# Fitting a minibinder to segregation and condensation protein B

This site on segregation and condensation protein B, from Spirochaetota, poses a mixed chemical problem. Greasy side chains lie among charged ones and exposed backbone, so a binder must cover nonpolar surface without stranding polar groups.

The target sequence, possibly one domain of the protein: MNEQLDLDAALISAILFLENEPISEEKLAKISGLTLEQTSLALQRICSEFDQPIHGFAPIRREERWIFAPKLAFWDKLKDHYGKRNEMRLSRAAMETLAIIAYSQPITRAEIEAIRGVNVDAMVRLLLEKNLIAEISKRDVPGKPMQYGTTKEFLRCFGLNSIEDLPKLDEVENSRFSRLETPEG

The starting 71-residue minibinder: MQEAMLEAAKIIYNKDEDFTLEEFEEIVDEYLKENGLDLFDDDNYEENQFYILRLYMKYLAAVRRKKIRKR

Computed backbone of the complex, before any changes:
Amino acid sequence: MNEQLDLDAALISAILFLENEPISEEKLAKISGLTLEQTSLALQRICSEFDQPIHGFAPIRREERWIFAPKLAFWDKLKDHYGKRNEMRLSRAAMETLAIIAYSQPITRAEIEAIRGVNVDAMVRLLLEKNLIAEISKRDVPGKPMQYGTTKEFLRCFGLNSIEDLPKLDEVENSRFSRLETPEG
Amino acid sequence: MQEAMLEAAKIIYNKDEDFTLEEFEEIVDEYLKENGLDLFDDDNYEENQFYILRLYMKYLAAVRRKKIRKR
């Protein structure tokens, strides 16, 4: 048992714990003050320790960079809770556009733009690419503009059995409206 | 739980600020804790996470309609 190696491993593991993004061995060496060789040996010692079954996460090497991550064996149990959050990494603008479509579908691009007050071409394209919305049908008016709506993938990402299970705008507005309408009575 | 989350959303809706999903979740979590509830320790954790996403969608739709009416 090399006591200095264990101390080096402890330092490197602390750095890995503090880093939220994959980090190179060179940068680990610079931060720790260890040589590249000492850093590599420390990483091997950390891998050996975290290979024990009591540990739920371990150092993972991807493209010559290192990060602590949950062991792959647990991902089937964890992905329903944590994987879904990554799938909803949309900007506020994209989420707002999605919200408008979800609550007003079937809706045309021009109608979305009227509500948003800005051009929505990029947002609609992004939502189509992510399969959160789809082209439903053309509206039977001059120009025959395409109408958009949400998909099964949208339902999956929001944990819905049906689009009708979204909290209704009228439900919140009605509750507030009912209470506010009686103040002067 | 969901009733408390809805009440938090109503408070957020009345604020004149734009919030990200993360900021929205933080405010909801703070409100729940003030009322003796914990968003992440509830037996219905998964449903709570979905419900907060649904409330955020509702918030965004409602806020946008409010701004349109002022134009």

All structures here are computed rather than measured, and each mutation's effect is inferred from the modelled interface.

At the start, the binder's third helix lies across the target, running from Phe158 past Met95 to Ile115. Each design is built from the best design so far and compared with it.

## The third helix and the target loop around Leu160

What verdict would you give R54I with A62L? Unfavourable: predicted binding goes down, and neither mutation is kept. The binder's Arg54 hydrogen-bonds to the backbone of target Phe158 and Gly159 and rests against Leu160 and Pro167, while Ala62 only grazes target Leu169. Isoleucine cannot make those side-chain hydrogen bonds, which may matter, but the new complex is too uncertain to read.

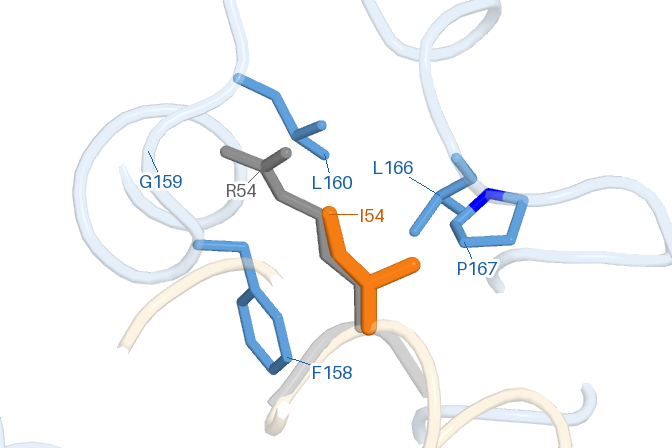
R54I laid onto the earlier pose near target Phe158, Gly159 and Pro167, with the old side chain gray, the new one orange and target residues blue. These views use one predicted model apiece and draw its polar contacts as dashes; a bond that most other predictions lack is treated as absent in the text.

Would R54Q with A62L be a gain or a loss? A large predicted gain, making this the best design so far. Gln54 keeps the hydrogen bond to the target's Phe158 backbone and lies against Leu160, Leu166 and Pro167. Leu62 now leans on target Leu169. As the pose shifts, binder Leu55 reaches Pro167 and Lys58 leaves Val172.

Both designs so far carry Leu62, so position 54 separates them. A neutral hydrogen-bond donor seems to suit this edge of backbone and greasy side chains better than isoleucine does. How much Leu62 adds is unknown.

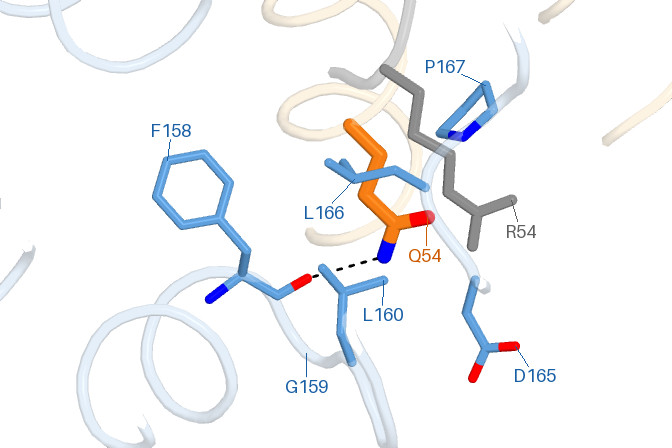
R54Q beside target Phe158, Leu160, Leu166 and Pro167.

## The first and second helices

What does L21I do to binding? It sharply impairs predicted binding. Leu21, in the binder's second helix, only brushes target Arg85, and the isoleucine design cannot be placed reliably. So faint a contact does not explain the result, though branching close to the backbone might disturb the binder's own fold.

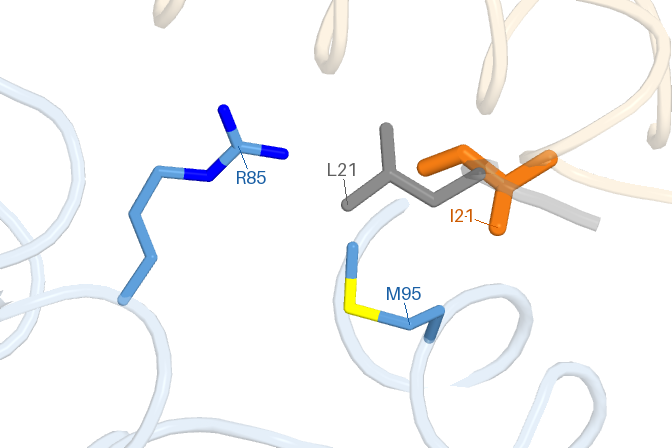
L21I laid onto the earlier pose near target Arg85 and Met95.

How does Y13V compare with the best design so far? It matches it closely in predicted affinity and is not kept. At this stage, neither tyrosine nor valine at this first-helix position holds a steady target contact, so there may be little to lose. The pose shifts, and binder Gln54 slips off target Leu166.

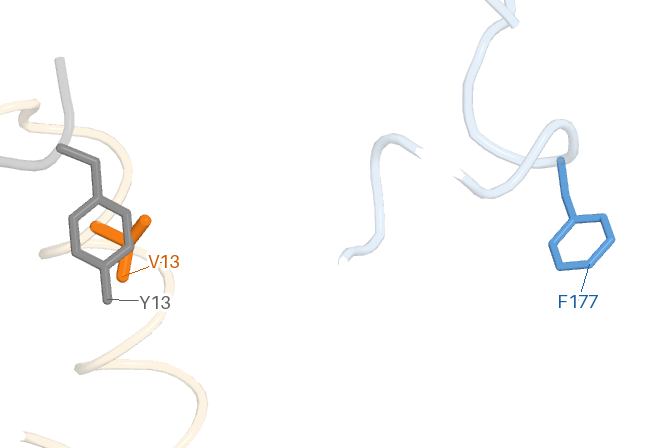
Y13V near target Phe177.

## The middle of the third helix

Should you expect K58A to leave binding intact, or change it? Change it, for the better in the prediction, and Ala58 is carried forward. The binder's Lys58 stretches along target Pro167, Lys168 and Leu169 and hydrogen-bonds to the Lys168 backbone. Alanine gives this up and touches target Tyr103 instead.

The pose shifts, bringing binder Leu6 and Lys10 onto target Val172 and binder Tyr13 onto Glu173. Removing a long, charged side chain plausibly lets the first helix settle against the target.

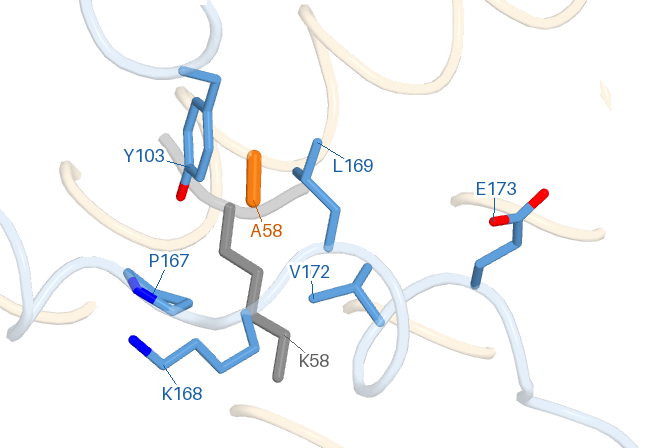
K58A among target Tyr103, Pro167, Lys168 and Leu169.

Say we engineer in L53F: gain, loss or no real change? A large predicted loss. The binder's Leu53 sits against target Phe158, and phenylalanine keeps that contact while also reaching Arg85. The pose shifts and some contacts form elsewhere, but binder Leu6, Tyr13 and Ala61 lose target Val172, Glu173 and Leu169, respectively. The larger ring may lever the binder away from that stretch.

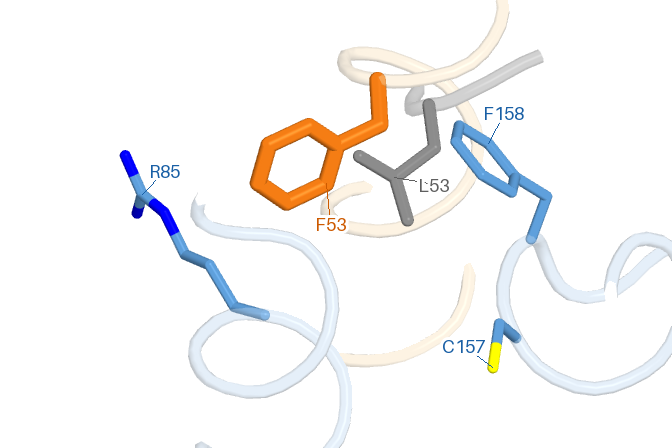
L53F beside target Arg85, Cys157 and Phe158.

What is the verdict on L60Y? Strongly unfavourable for predicted binding. The binder's Leu60 nestles against target Arg92, Met95 and Glu96. Tyrosine hydrogen-bonds to Glu96 and touches Ile100 and Ile115, but in a different pose. The ring probably does not fit where leucine does, and the new hydrogen bond does not appear to compensate.

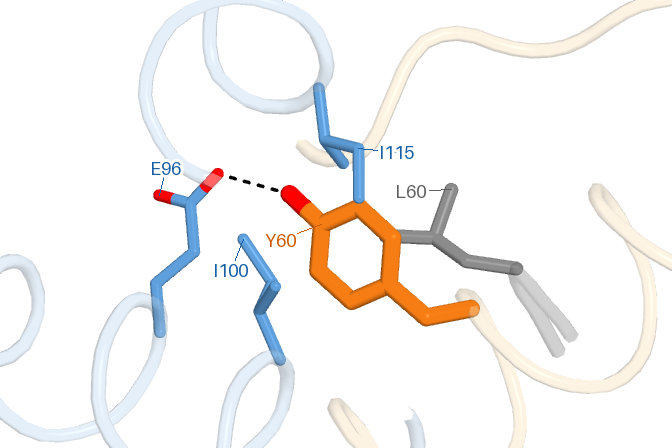
L60Y with the old binder laid onto the new pose, near target Glu96, Ile100 and Ile115.

## The two ends of the third helix and the binder's loops

Would Y45Q with L60A be a gain or a loss? A large predicted loss, with no dependable pose. The binder's Tyr45, early in the third helix, lies against target Trp75 and Gly83, while Leu60 covers Met95 and its neighbours. Both mutations remove nonpolar surface, and either could be responsible.

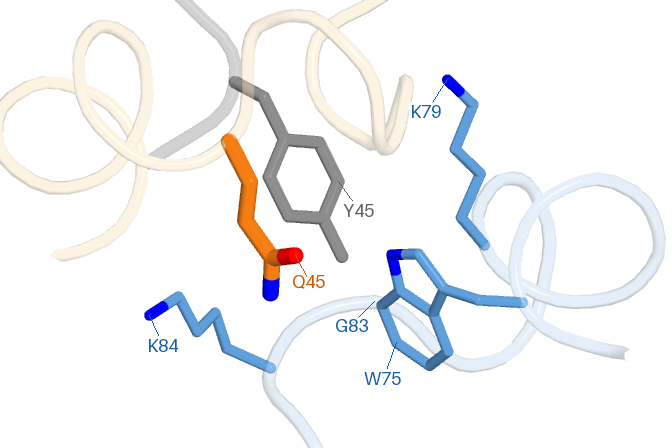
Y45Q laid onto the earlier pose near target Trp75, Lys79, Gly83 and Lys84.

What does F40Y do? It leaves predicted binding about the same and is not kept. Phe40, in a binder loop, touches target Lys79 and Gly83, whereas tyrosine finds no steady partner. Those contacts seem to contribute little.

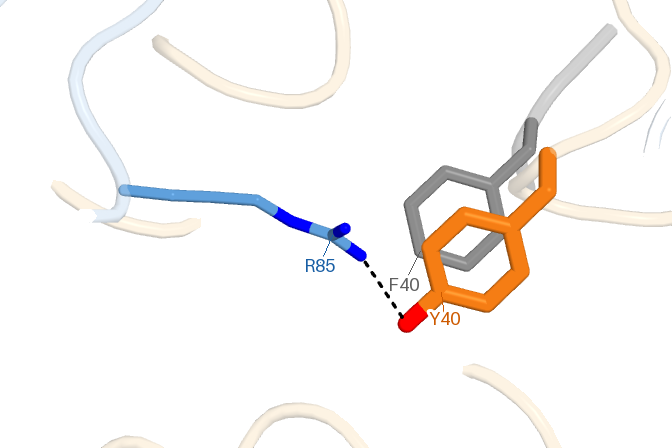
F40Y with the old binder laid onto the new pose, near target Arg85.

How does F19D with I68V compare in affinity? It falls far short in the prediction, and its placement is uncertain. The binder's loop residue Phe19 hydrogen-bonds to target Arg92 through its backbone, and Ile68, late in the third helix, meets target Ile115. Aspartate could in principle keep a backbone bond, but it replaces a ring that may support the binder's fold. Valine shortens the reach toward Ile115. The two effects cannot be separated.

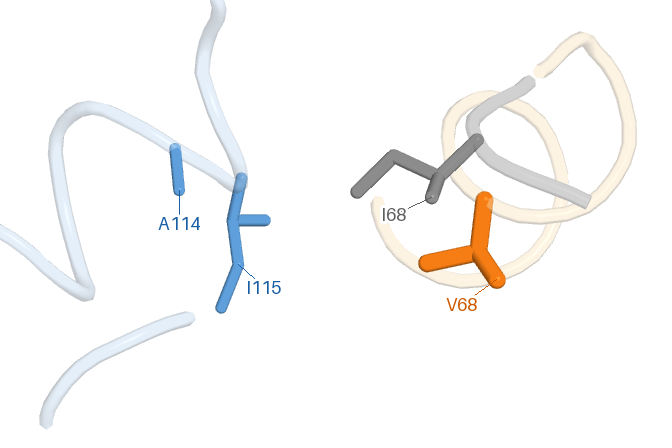
I68V laid onto the earlier pose near target Ala114 and Ile115.

## The nonpolar patch and its borders

Should you expect M57G with A61V to preserve binding or change it? Change it, much for the worse in the prediction, leaving no trustworthy pose. The binder's Met57 reaches among target Met95, Leu98, Ala99, Phe154 and Phe158, and Ala61 touches Tyr103 and Leu169. Glycine would leave that greasy hollow empty and loosen the helix, although this pair alone cannot assign blame.

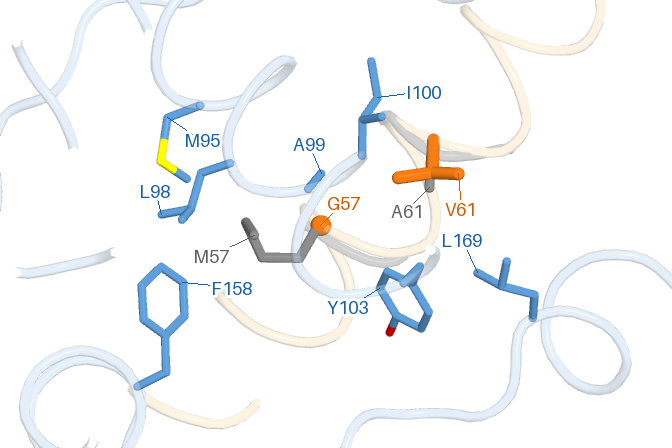
M57G and A61V laid onto the earlier pose near target Met95, Ala99, Tyr103, Phe158 and Leu169.

Say we introduce L6I and Y45F: gain, loss or no real change? No real change is predicted, and neither is kept. The binder's Leu6 rests on target Val172, while Ile6 merely skims Glu171. Phe45 exchanges tyrosine's contacts with target Trp75 and Gly83 for a faint one with Lys79. These outlying positions appear to tolerate similar side chains, at least together.

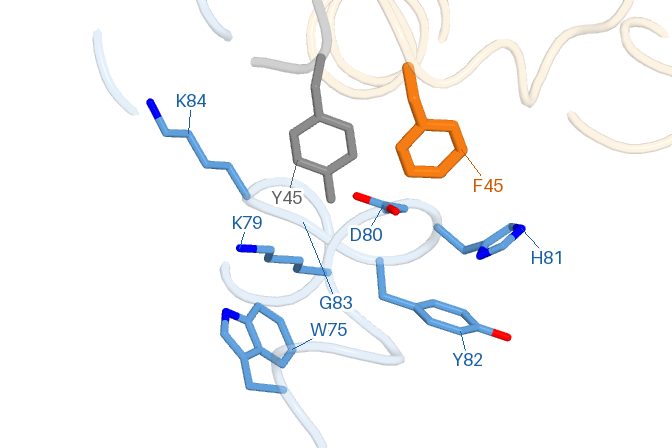
Y45F near target Trp75, Lys79 and Gly83.

What verdict fits Q49A with Q54R? Strongly unfavourable: predicted binding drops, and the pose becomes unreliable. Alanine removes the side chain that binder Gln49 lays against target Gly83 and Lys84. Arginine puts a longer, charged group back where Gln54 meets the Phe158 backbone, Leu160, Leu166 and Pro167. This agrees with a preference for glutamine at 54, but Q49A could also cause the drop.

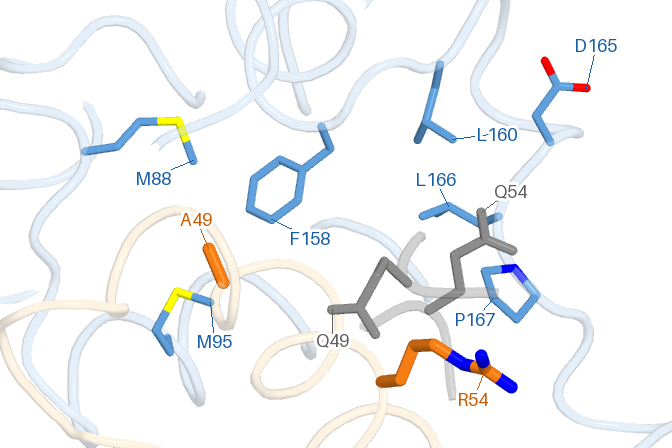
Q54R and Q49A near target Met88, Phe158, Leu160, Leu166 and Pro167.

## Around Tyr103 and Val172, and the binder's outer surface

Would K10R with A61V be a gain or a loss? A predicted gain, and both are carried forward. The binder's Lys10 touches target Val172 and Ser175. Arg10 stays on Val172, meets Asn174 and hydrogen-bonds to the Glu171 backbone. Val61 keeps alanine's contacts with target Tyr103 and Leu169 and adds Ala99, plausibly filling a small gap. Meanwhile, binder Phe19 and Leu60 let go of target Arg92.

Neither mutation can take sole credit. Since valine is acceptable at 61 here, Gly57 becomes the likelier cause of the earlier loss with M57G and A61V.

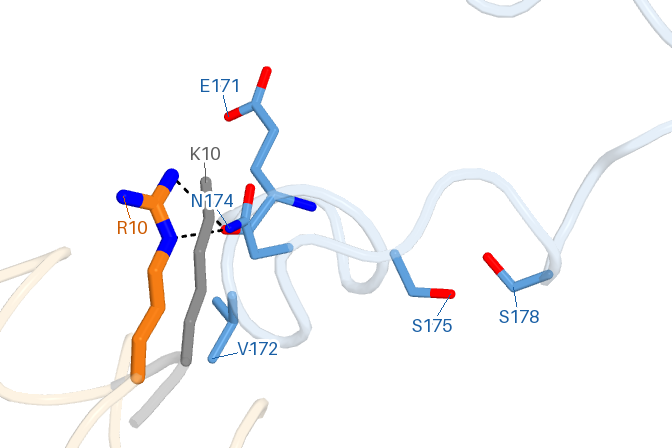
K10R beside target Glu171, Val172, Asn174 and Ser175.

What does K33Y do to binding? It leaves predicted binding essentially unchanged and is not kept. Neither lysine nor tyrosine at this second-helix position makes a lasting target contact. Binder Arg64 gains a hydrogen bond to the target's Arg116 backbone, with no evident benefit.

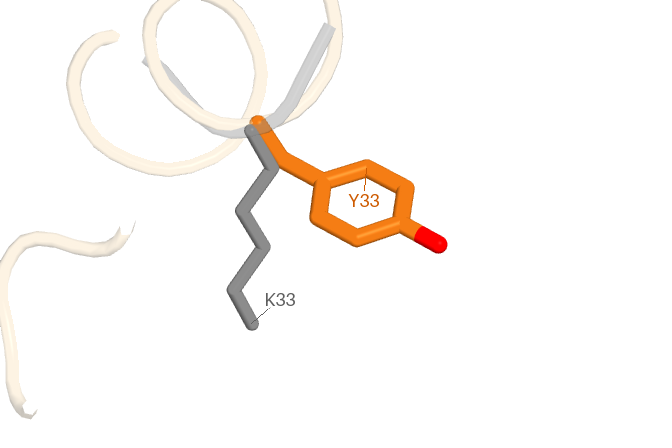
K33Y with the old binder laid onto the new pose and no target residue close enough to draw.

How does A58P compare with the best design so far? It falls far short in predicted affinity, with no credible pose. The binder's Ala58 touches target Tyr103 from within the third helix. Proline lacks the backbone hydrogen a helix needs, so it probably distorts the segment that carries most of the interface.

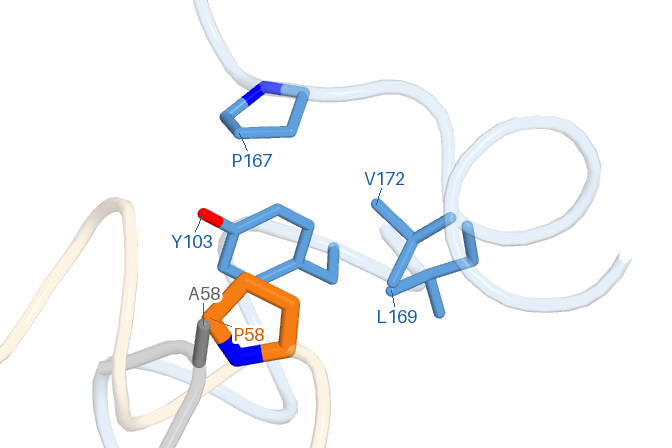
A58P near target Tyr103, Pro167, Leu169 and Val172.

## What this target wants from a binder

The best design overall carries K10R, R54Q, K58A, A61V and A62L. Its predicted binding is far better than the starting design's, and its interface is modelled with confidence.

Its sequence: MQEAMLEAARIIYNKDEDFTLEEFEEIVDEYLKENGLDLFDDDNYEENQFYILQLYMAYLVLVRRKKIRKR

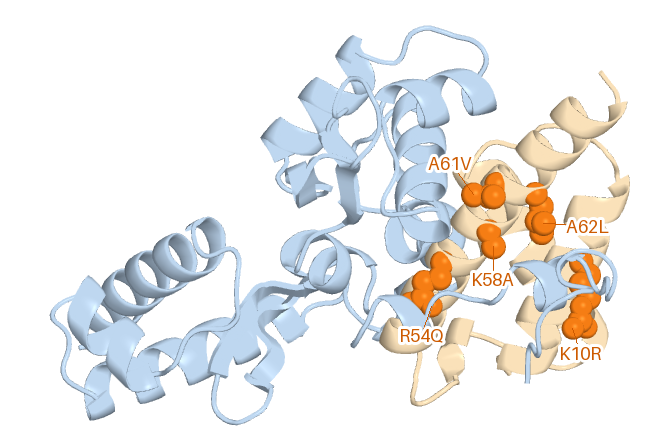
The whole final complex, with the target pale blue, the binder pale orange and side chains that differ from the start as orange spheres.

The predictions favor an unbroken third helix with a closely fitted nonpolar face. Binder Phe50 and Leu53 cover target Phe158, Met57 reaches Ala99, Phe154 and Phe158, and Tyr56 and Leu60 cover Met95. Position 58 does best with a small, helix-friendly alanine against target Tyr103. Next to it, the modest nonpolar side chains of Val61 and Leu62 meet target Leu169.

At the edges, the predictions favor polar groups that can reach target backbone: neutral Gln54 at Phe158 and, alongside Val61, Arg10 at Glu171. Binder Asp18, Arg64 and Arg69 form modelled salt bridges with target Arg92, Glu96 and Glu173, respectively, though no design tests them.

The predictions disfavor aromatic replacements for binder Leu53 and Leu60, isoleucine at 21 or 54, and proline at 58. Stripping Met57 or Leu60 also looks risky, although each is tried only alongside another mutation. Conservative swaps at 6, 40 and 45, and the changes tried at 13 and 33, make little predicted difference.